User: What is the target? Here are the starting sequences.

Target: MKNITSELDSILKQYSSFEIRVGKAIGDICAKHCSVCSSVCCKPEFCRETIESSFLSLLNKKFPPVSGYSKKGGWLTETGCILSAGRPPVCYEYLCSSIMEVQPDDMHRYVINVLSMLVSHIGKYTLGRRHLIEILDEKELKKLKIIRFKKQLNEAETAFNAFKSYIKNEYLDKTSLQAFEKIVSPPDSIIVTLHSTCQSVCRV

Binder: MSDSEIGEIEYQIRKFIRKLIKALDDGDIDRDEAIDRALAYAAGLPSDEFKQEFLDYMYDRIDEEVYEELRRRILR

Computed backbone of the complex, before any changes:
């Protein structure tokens, strides 16, 4: 598609900018695991989504990989995944799952799970109930409305900022919790703790 | 079952659902045909765990009434 709408071009730029920033944050958390284990960052079976998705295909044209797609390994090489942007969102979710087992408590698991779901979140509800990457027909990309995308992006940006504050300060306030809840509902195991903390800190 | 075989089934589940939802949204099939196709596909899945993954991915991608009918009938 050579005649990209100004709305689609804006979405491509904002999506990839956010994806790269979140990917770096995930990589920083996983640096210890990457140095000591042989786990793959992505399932090669899901790499086919980068070809089938009209949106991810456009991202790969804007951020061309340095080498070709492999049927067996997808975009994975001996030096890791060669995509800088346009990865299937599930790849961010899978890596975070490997980290969850070593976290000190359920609150840390919840906050990292929020981080892992941010890339998926910004593509939700872009065309009806369909996710942005699930749009297979290039003609449908011209129907996208930046307002719908910006709503999801704003929620994810707010949650990402709250995540960075939580990791730096190890402090959770009500505003951060509200931002996280728009991305992922907290599990029952921490709901009682969250309500107790809010009641004892908040004078409401 | 190997990690590669599990990954392939998970990928195929997502691919099927995406095509089904697009066909329904485009008006190529109606609600009843979408239900029939989903039931036929899920019946071929090799375990209840994959049937649950199918339902988890279908959730929030289709009308709640259709989802609840699928959930009720697939896990029987």
């Amino acid at each position: 598609m050579k005649n990209i709408t100004s709305e689609l071009d804006s979405i491509l730029k904002q999506y990839s900018s956010f994806e790269i920033r979140v990917g770096k944050a995930i990589g920083d958390i996983c640096a210890k695991h990457c140095s000591v284990c042989s786990s793959v960052c992505c399932k090669p079976e899901f790499c086919r989504e980068t070809i089938e998705s009209s949106f991810l295909s456009l991202l790969n044209k804007k951020f061309p990989p340095v080498s070709g797609y492999s049927k067996k390994g997808g975009w994975l090489t001996e030096t890791g995944c060669i995509l800088s942007a346009g990865r299937p969102p599930v790849c961010y979710e899978y890596l975070c799952s490997s980290i969850m087992e070593v976290q000190p408590d359920d609150m840390h698991r919840y906050v990292i799970n929020v981080l892992s779901m941010l890339v998926s979140h910004i593509g939700k509800y872009t065309l009806g109930r369909r996710h942005l990457i699930e749009i297979l027909d290039e003609k449908e990309l011209k129907k996208l409305k930046i307002i719908r995308f910006k709503k999801q992006l704003n929620e994810a940006e707010t949650a990402f900022n709250a995540f960075k504050s939580y990791i730096k300060n190890e402090y959770l306030d009500k505003t951060s919790l509200q931002a996280f809840e728009k991305i992922v509902s907290p599990p029952d195991s921490i709901i009682v703790t969250l309500h107790s903390t809010c009641q004892s800190v908040c004078r409401v | 079952m190997s990690d590669s075989e599990i990954g392939e089934i998970e990928y195929q589940i997502r691919k099927f659902i995406r095509k089904l939802i697009k066909a329904l949204d485009d008006g190529d099939i109606d609600r009843d045909e979408a239900i029939d196709r989903a039931l036929a596909y899920a019946a071929g899945l090799p375990s209840d765990e994959f049937k649950q993954e199918f339902l988890d991915y279908m959730y929030d991608r289709i009308d709640e009434e259709v989802y609840e009918e699928l959930r009720r009938r697939i896990l029987r």

Reply: It is a bacterial YkgJ family cysteine cluster protein, or possibly one domain of it, paired with a 76-residue minibinder.

User: And the site?

Reply: The binder's first helix crosses a largely acidic helical patch around target Phe46, Glu49 and Glu52. Its third helix lies near target Glu134 and a basic loop bearing Lys124, Arg129 and Arg130. All structures here are computed, and every verdict on binding reflects a prediction model's rating of the interface, not a measurement.

User: What does S2T/D25Q do to the binder? Ser2 makes no lasting contact, and Asp25 forms a salt bridge with target Arg130.

Reply: The mutant scores level with the starting design, which remains the current lead. Thr2 stays off the target and Gln25 rests against Arg130, so that contact apparently needs no charge pair.

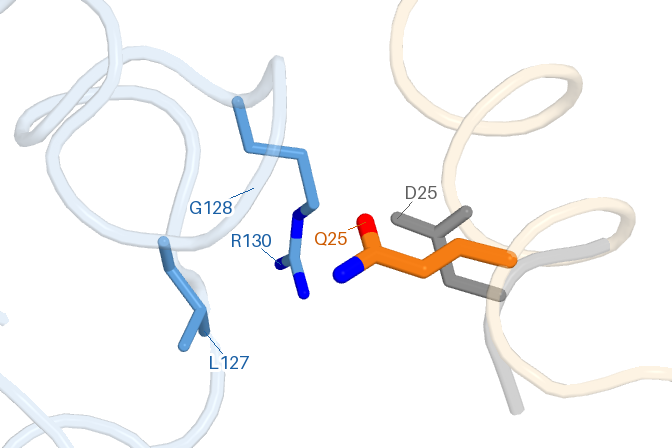
D25Q near target Leu127, Gly128 and Arg130, with the old side chain gray, the new one orange and target residues blue. The close-ups each come from a single predicted structure, whose polar contacts are dashed; the description keeps to bonds found in a majority of the models.

User: And R14H? Arg14 lies against target Phe46 and Val90.

Reply: It ties with the current lead and is not kept. His14 retains Phe46 but loses Val90, while salt bridges shift elsewhere, perhaps offsetting the loss.

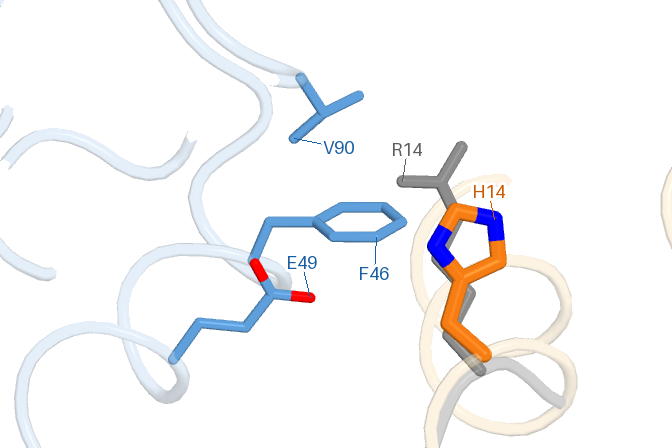
R14H with target Phe46, Glu49 and Val90.

User: How about D60S? Asp60, on the third helix, hydrogen-bonds to target Tyr125.

Reply: The score is about the same, so Asp60 stays. Ser60 only grazes target Tyr125 and Arg129, suggesting that the hydrogen bond contributes little.

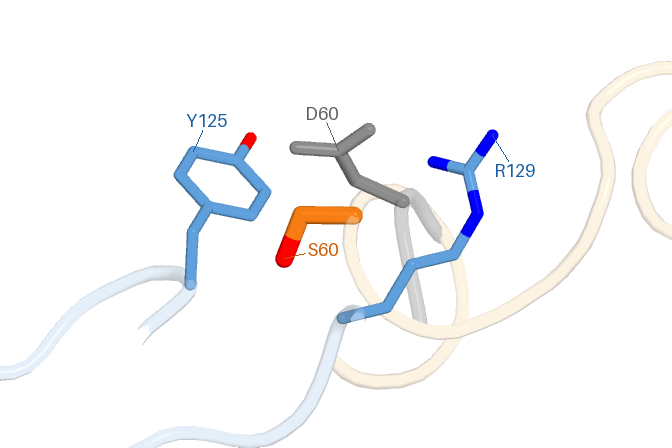
D60S beside target Tyr125 and Arg129.

User: What about D60S/R61E? Besides Asp60's bond to target Tyr125, this alters Arg61, which pairs with target Glu134.

Reply: That scores far below the current lead, with no reliable placement of the binder. Since D60S alone is neutral, R61E is the likely cause: it would set one negative charge against another.

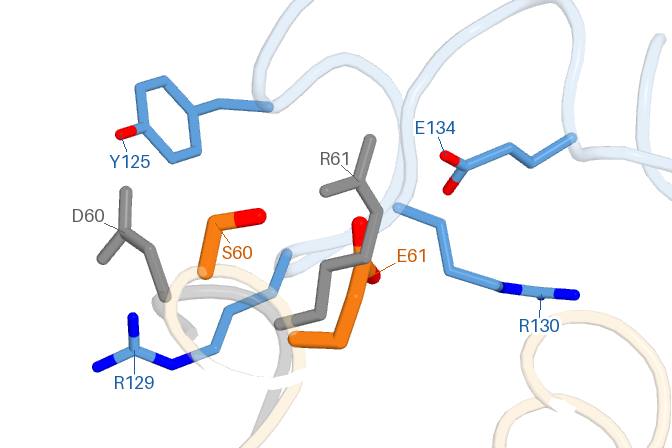
D60S/R61E laid onto the earlier pose, with target Tyr125, Arg129, Arg130 and Glu134.

User: How does Y11E fare? Tyr11 nestles among target Glu45, Phe46, Arg48 and Glu49, and hydrogen-bonds to Glu52.

Reply: It falls far below the current lead, and the predicted pose is uncertain. The swap probably costs both the ring's broad packing surface and charge compatibility, placing an acid among glutamates.

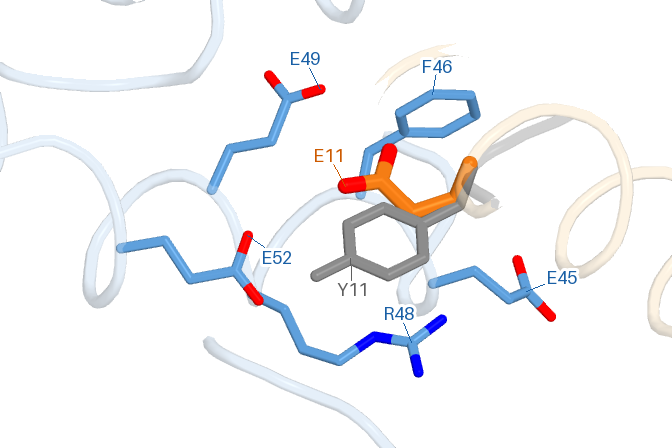
Y11E overlaid on the earlier pose, among target Glu45, Phe46, Arg48, Glu49 and Glu52.

User: And E10W/I21D? Glu10 bridges to target Lys43 and leans on Phe46, while Ile21 just brushes target Arg130.

Reply: The pair scores far below the current lead and yields no dependable complex. Tryptophan cannot make the salt bridge, and aspartate is poor at sustaining a helix, so either swap could be responsible.

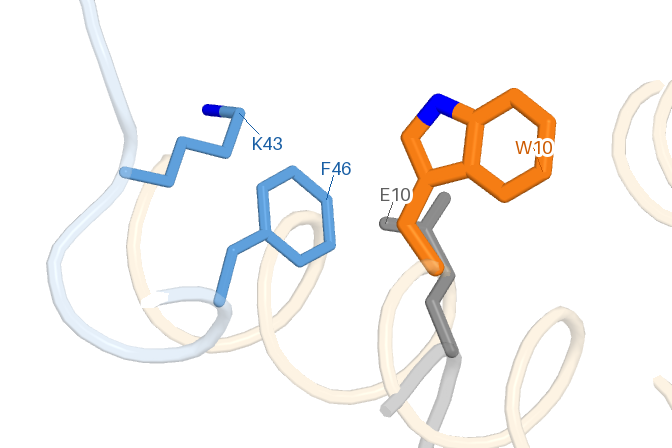
E10W beside target Lys43 and Phe46.

User: What happens with K22Y/R61A? Lys22 pairs with target Glu140 but sits near the similarly charged Arg130, and Arg61 pairs with target Glu134.

Reply: Its score lands far below the current lead's, and the binder's position is unresolved. Both swaps remove a partner for a target glutamate, which may outweigh any relief from repulsion. Their effects cannot be separated.

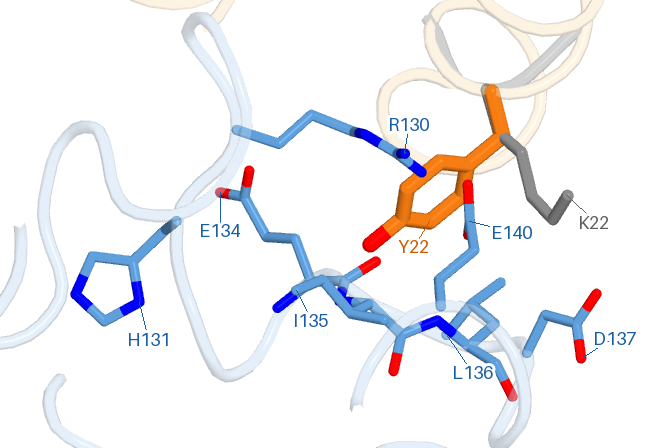
K22Y placed on the earlier pose, near target Arg130, Glu134 and Glu140.

User: And E8D/E10R? Glu8 forms a salt bridge with target Arg48, and Glu10 contacts target Lys43 and Phe46.

Reply: This mutant scores far below the current lead, without a trustworthy pose. Arg10 would face a positive lysine, and the shorter Asp8 might not reach Arg48, but neither swap is tested alone.

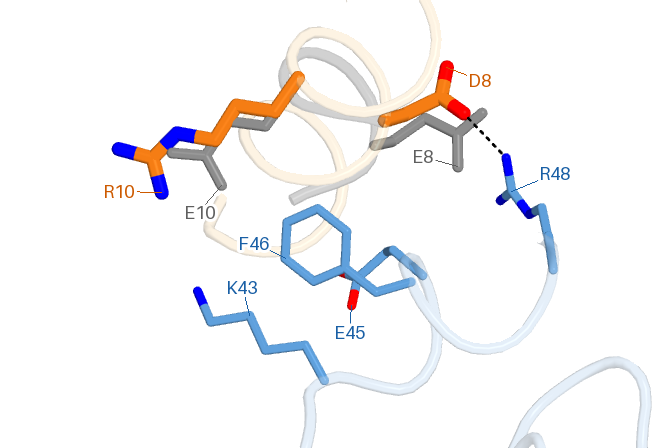
E8D/E10R with target Lys43, Glu45, Phe46 and Arg48.

User: What does R61H do, given Arg61's salt bridge with target Glu134?

Reply: It scores above the starting design and becomes the current lead. His61 hydrogen-bonds to Glu134 and lies against it, while binder Asp60 gains a salt bridge with target Lys124. A compact donor may fit better than a long arginine beside this basic loop.

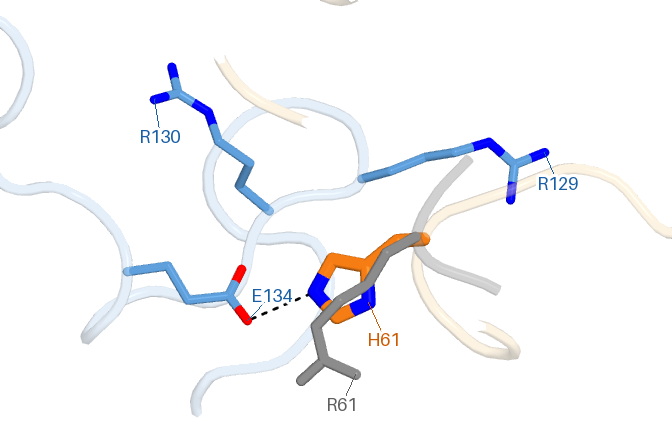
R61H with target Arg129, Arg130 and Glu134.

User: How about K22D/D63T? Lys22 sits between target Glu140 and Arg130, and Asp63, in a binder loop, skims target Arg129.

Reply: The score drops far below the current lead's, and no convincing pose emerges. Asp22 would turn attraction to Glu140 into repulsion, a plausible cause, though D63T may contribute.

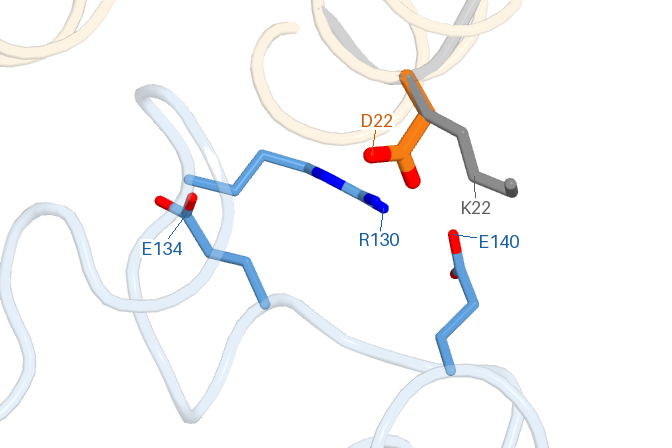
K22D laid onto the earlier pose, with target Arg130, Glu134 and Glu140.

User: And D25Q/Y57R? Asp25 pairs with target Arg130, and Tyr57, on the third helix, hydrogen-bonds to target Glu134.

Reply: Together they score above the current lead, and both are carried forward. Gln25 rests against Arg130, and Arg57 finds a new salt bridge with target Glu93. Binder Arg14 now pairs with target Glu49, while binder Arg18 trades its bridges to Glu49 and Glu134 for Glu52. The earlier tie involving D25Q hints that Arg57 drives the gain, but this mutant does not isolate it.

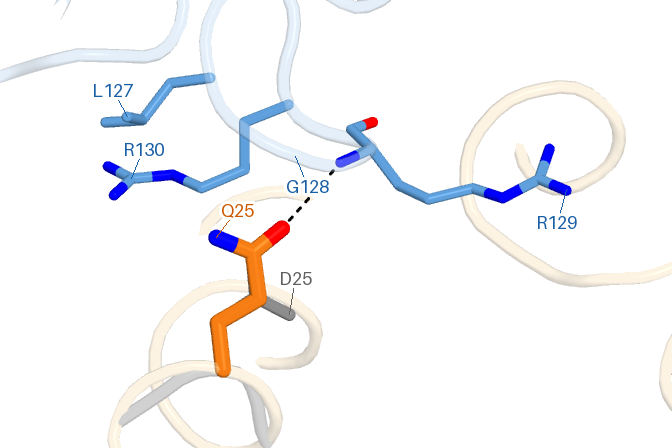
D25Q beside target Leu127, Gly128, Arg129 and Arg130.

User: What about Q25N, where Gln25 lies along target Arg130?

Reply: It scores below the current lead. Asn25 hardly reaches Arg130, and the binder's salt bridges to target Lys43 and Glu140 disappear. Asparagine has neither glutamine's length nor aspartate's charge, which may explain why it serves less well.

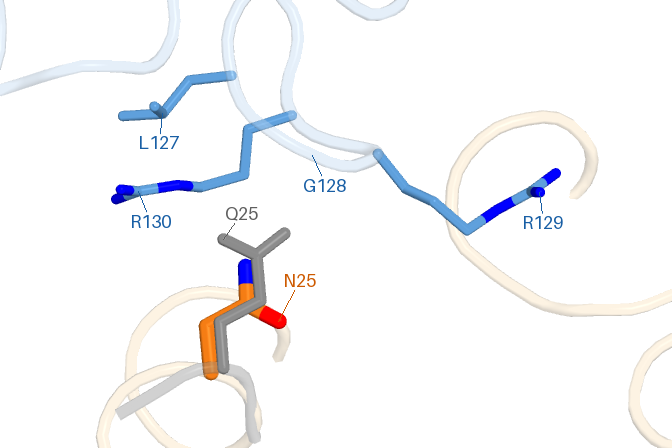
Q25N with target Leu127, Gly128, Arg129 and Arg130.

User: And R14L? Arg14 now touches target Phe46 and Val90 and pairs with Glu49.

Reply: This one comes in far below the current lead. Leu14 keeps only Phe46. Histidine also lost Val90, yet tied in the starting design, so the likelier problem is losing the newer Glu49 bridge or putting a purely nonpolar group beside that acid.

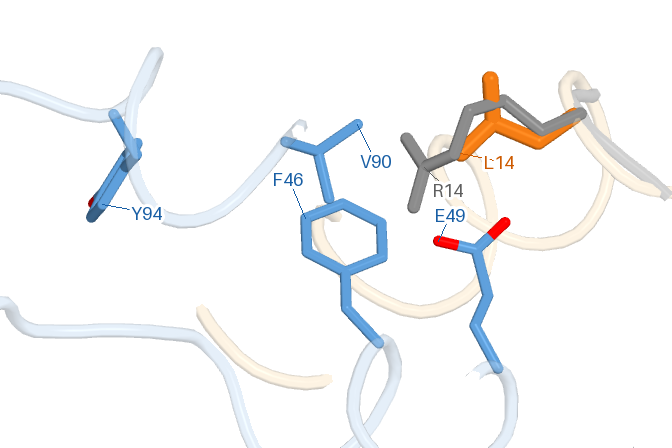
R14L with target Phe46, Glu49, Val90 and Tyr94.

User: How does R57L fare? Arg57 has the salt bridge with target Glu93.

Reply: The mutant scores below the current lead. Leu57 makes no consistent contact, and binder Arg14 loses its bridge to target Glu49. This supports a role for a long, positive side chain at 57.

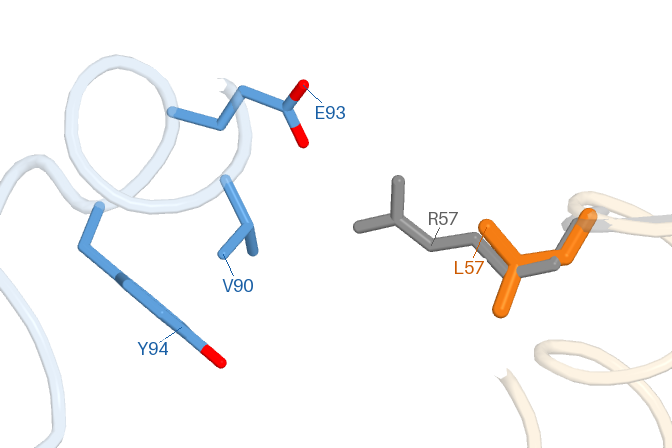
R57L near target Val90, Glu93 and Tyr94.

User: What about I62Q? Ile62, in the loop after the third helix, hydrogen-bonds to target Arg129 through its backbone.

Reply: It scores far below the current lead. Gln62 keeps that bond and even adds packing and a hydrogen bond with target Tyr125. However, the binder's bridges from Arg14 to target Glu49 and Lys22 to target Glu140 vanish, and binder Arg31 nears the like-charged Arg129. The local gain may come with an unfavorable shift of the whole binder.

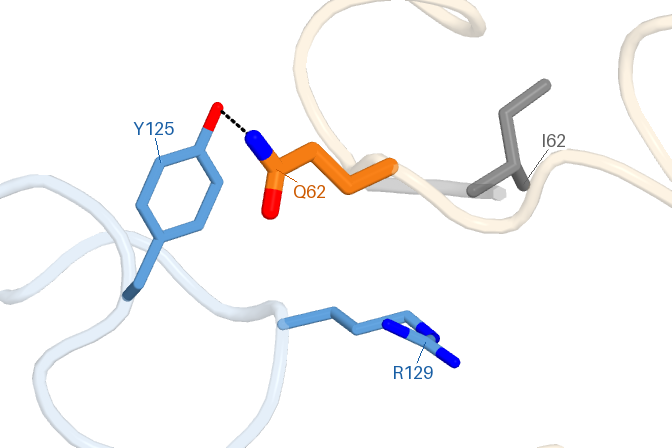
I62Q beside target Tyr125 and Arg129.

User: And E8W/R14Y? Glu8 pairs with target Arg48, while Arg14 contacts target Phe46, Val90 and Glu49.

Reply: The result is far below the current lead, with the docking left uncertain. Both swaps replace a salt-bridging residue with a bulky ring, so lost charge pairing or crowding at either position could explain it.

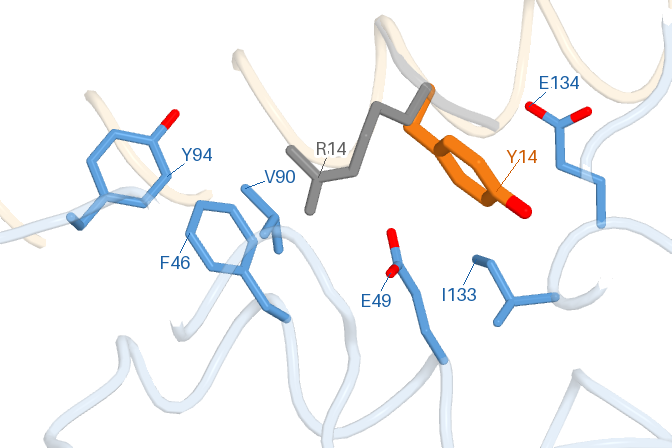
R14Y overlaid on the earlier pose, near target Phe46, Glu49, Val90 and Tyr94.

User: What does D56N/I62V do? Asp56, on the third helix, has no stable target contact, and Ile62 has its backbone bond to target Arg129.

Reply: It scores above the current lead and replaces it. Asn56 stays off the target, Val62 keeps the backbone bond, and binder Arg18 gains contact with target Leu136. These contacts do not clearly explain the gain, and neither swap can be credited alone.

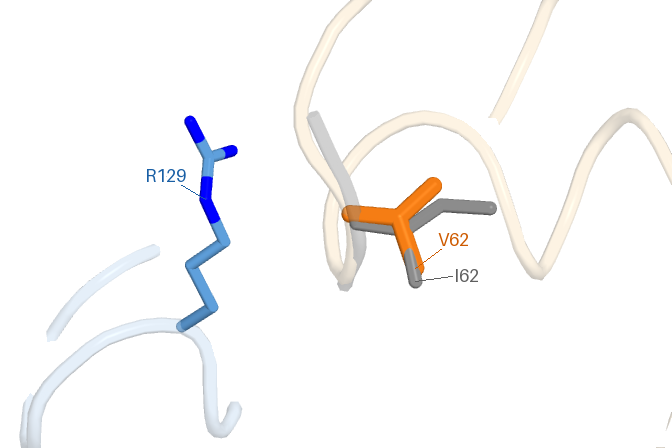
I62V beside target Arg129.

User: Which design is best overall?

Reply: That last mutant, carrying D25Q/D56N/Y57R/R61H/I62V. It scores far above the starting design, with a confidently predicted interface in which Gln25 also hydrogen-bonds to target Arg130 and the backbone of Leu127.

Final binder: MSDSEIGEIEYQIRKFIRKLIKALQDGDIDRDEAIDRALAYAAGLPSDEFKQEFLNRMYDHVDEEVYEELRRRILR

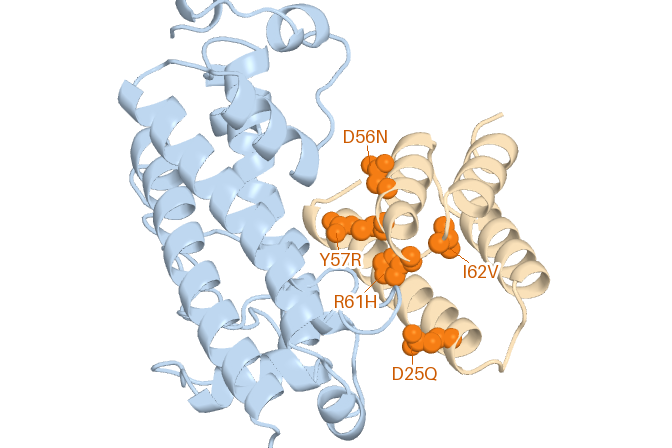
The final complex, with the target pale blue, the binder pale orange and side chains that differ from the start as orange spheres.

User: So what does this target want from a binder?

Reply: On the first helix, the predictions favor Tyr11's ring against target Arg48, Glu49 and Glu52, and Arg14 spanning target Phe46, Val90 and Glu49. Gln25 supplies a long polar side chain for target Arg130. Glu8, Glu10 and Lys22 complement target Arg48, Lys43 and Glu140, respectively, though the evidence for them comes only from double swaps. Binder Arg18 also pairs with target Glu52, but is never varied.

On and after the third helix, they favor a positive Arg57 for target Glu93, a compact hydrogen-bonding His61 for target Glu134, and a small nonpolar residue at 62, whose backbone meets target Arg129. Position 60 appears more forgiving.

They disfavor acids facing target glutamates, as at binder positions 11 and 61 and probably 22, along with leucine at 14 or 57, asparagine at 25 and glutamine at 62. A new contact appears to be worth little if it costs salt bridges elsewhere.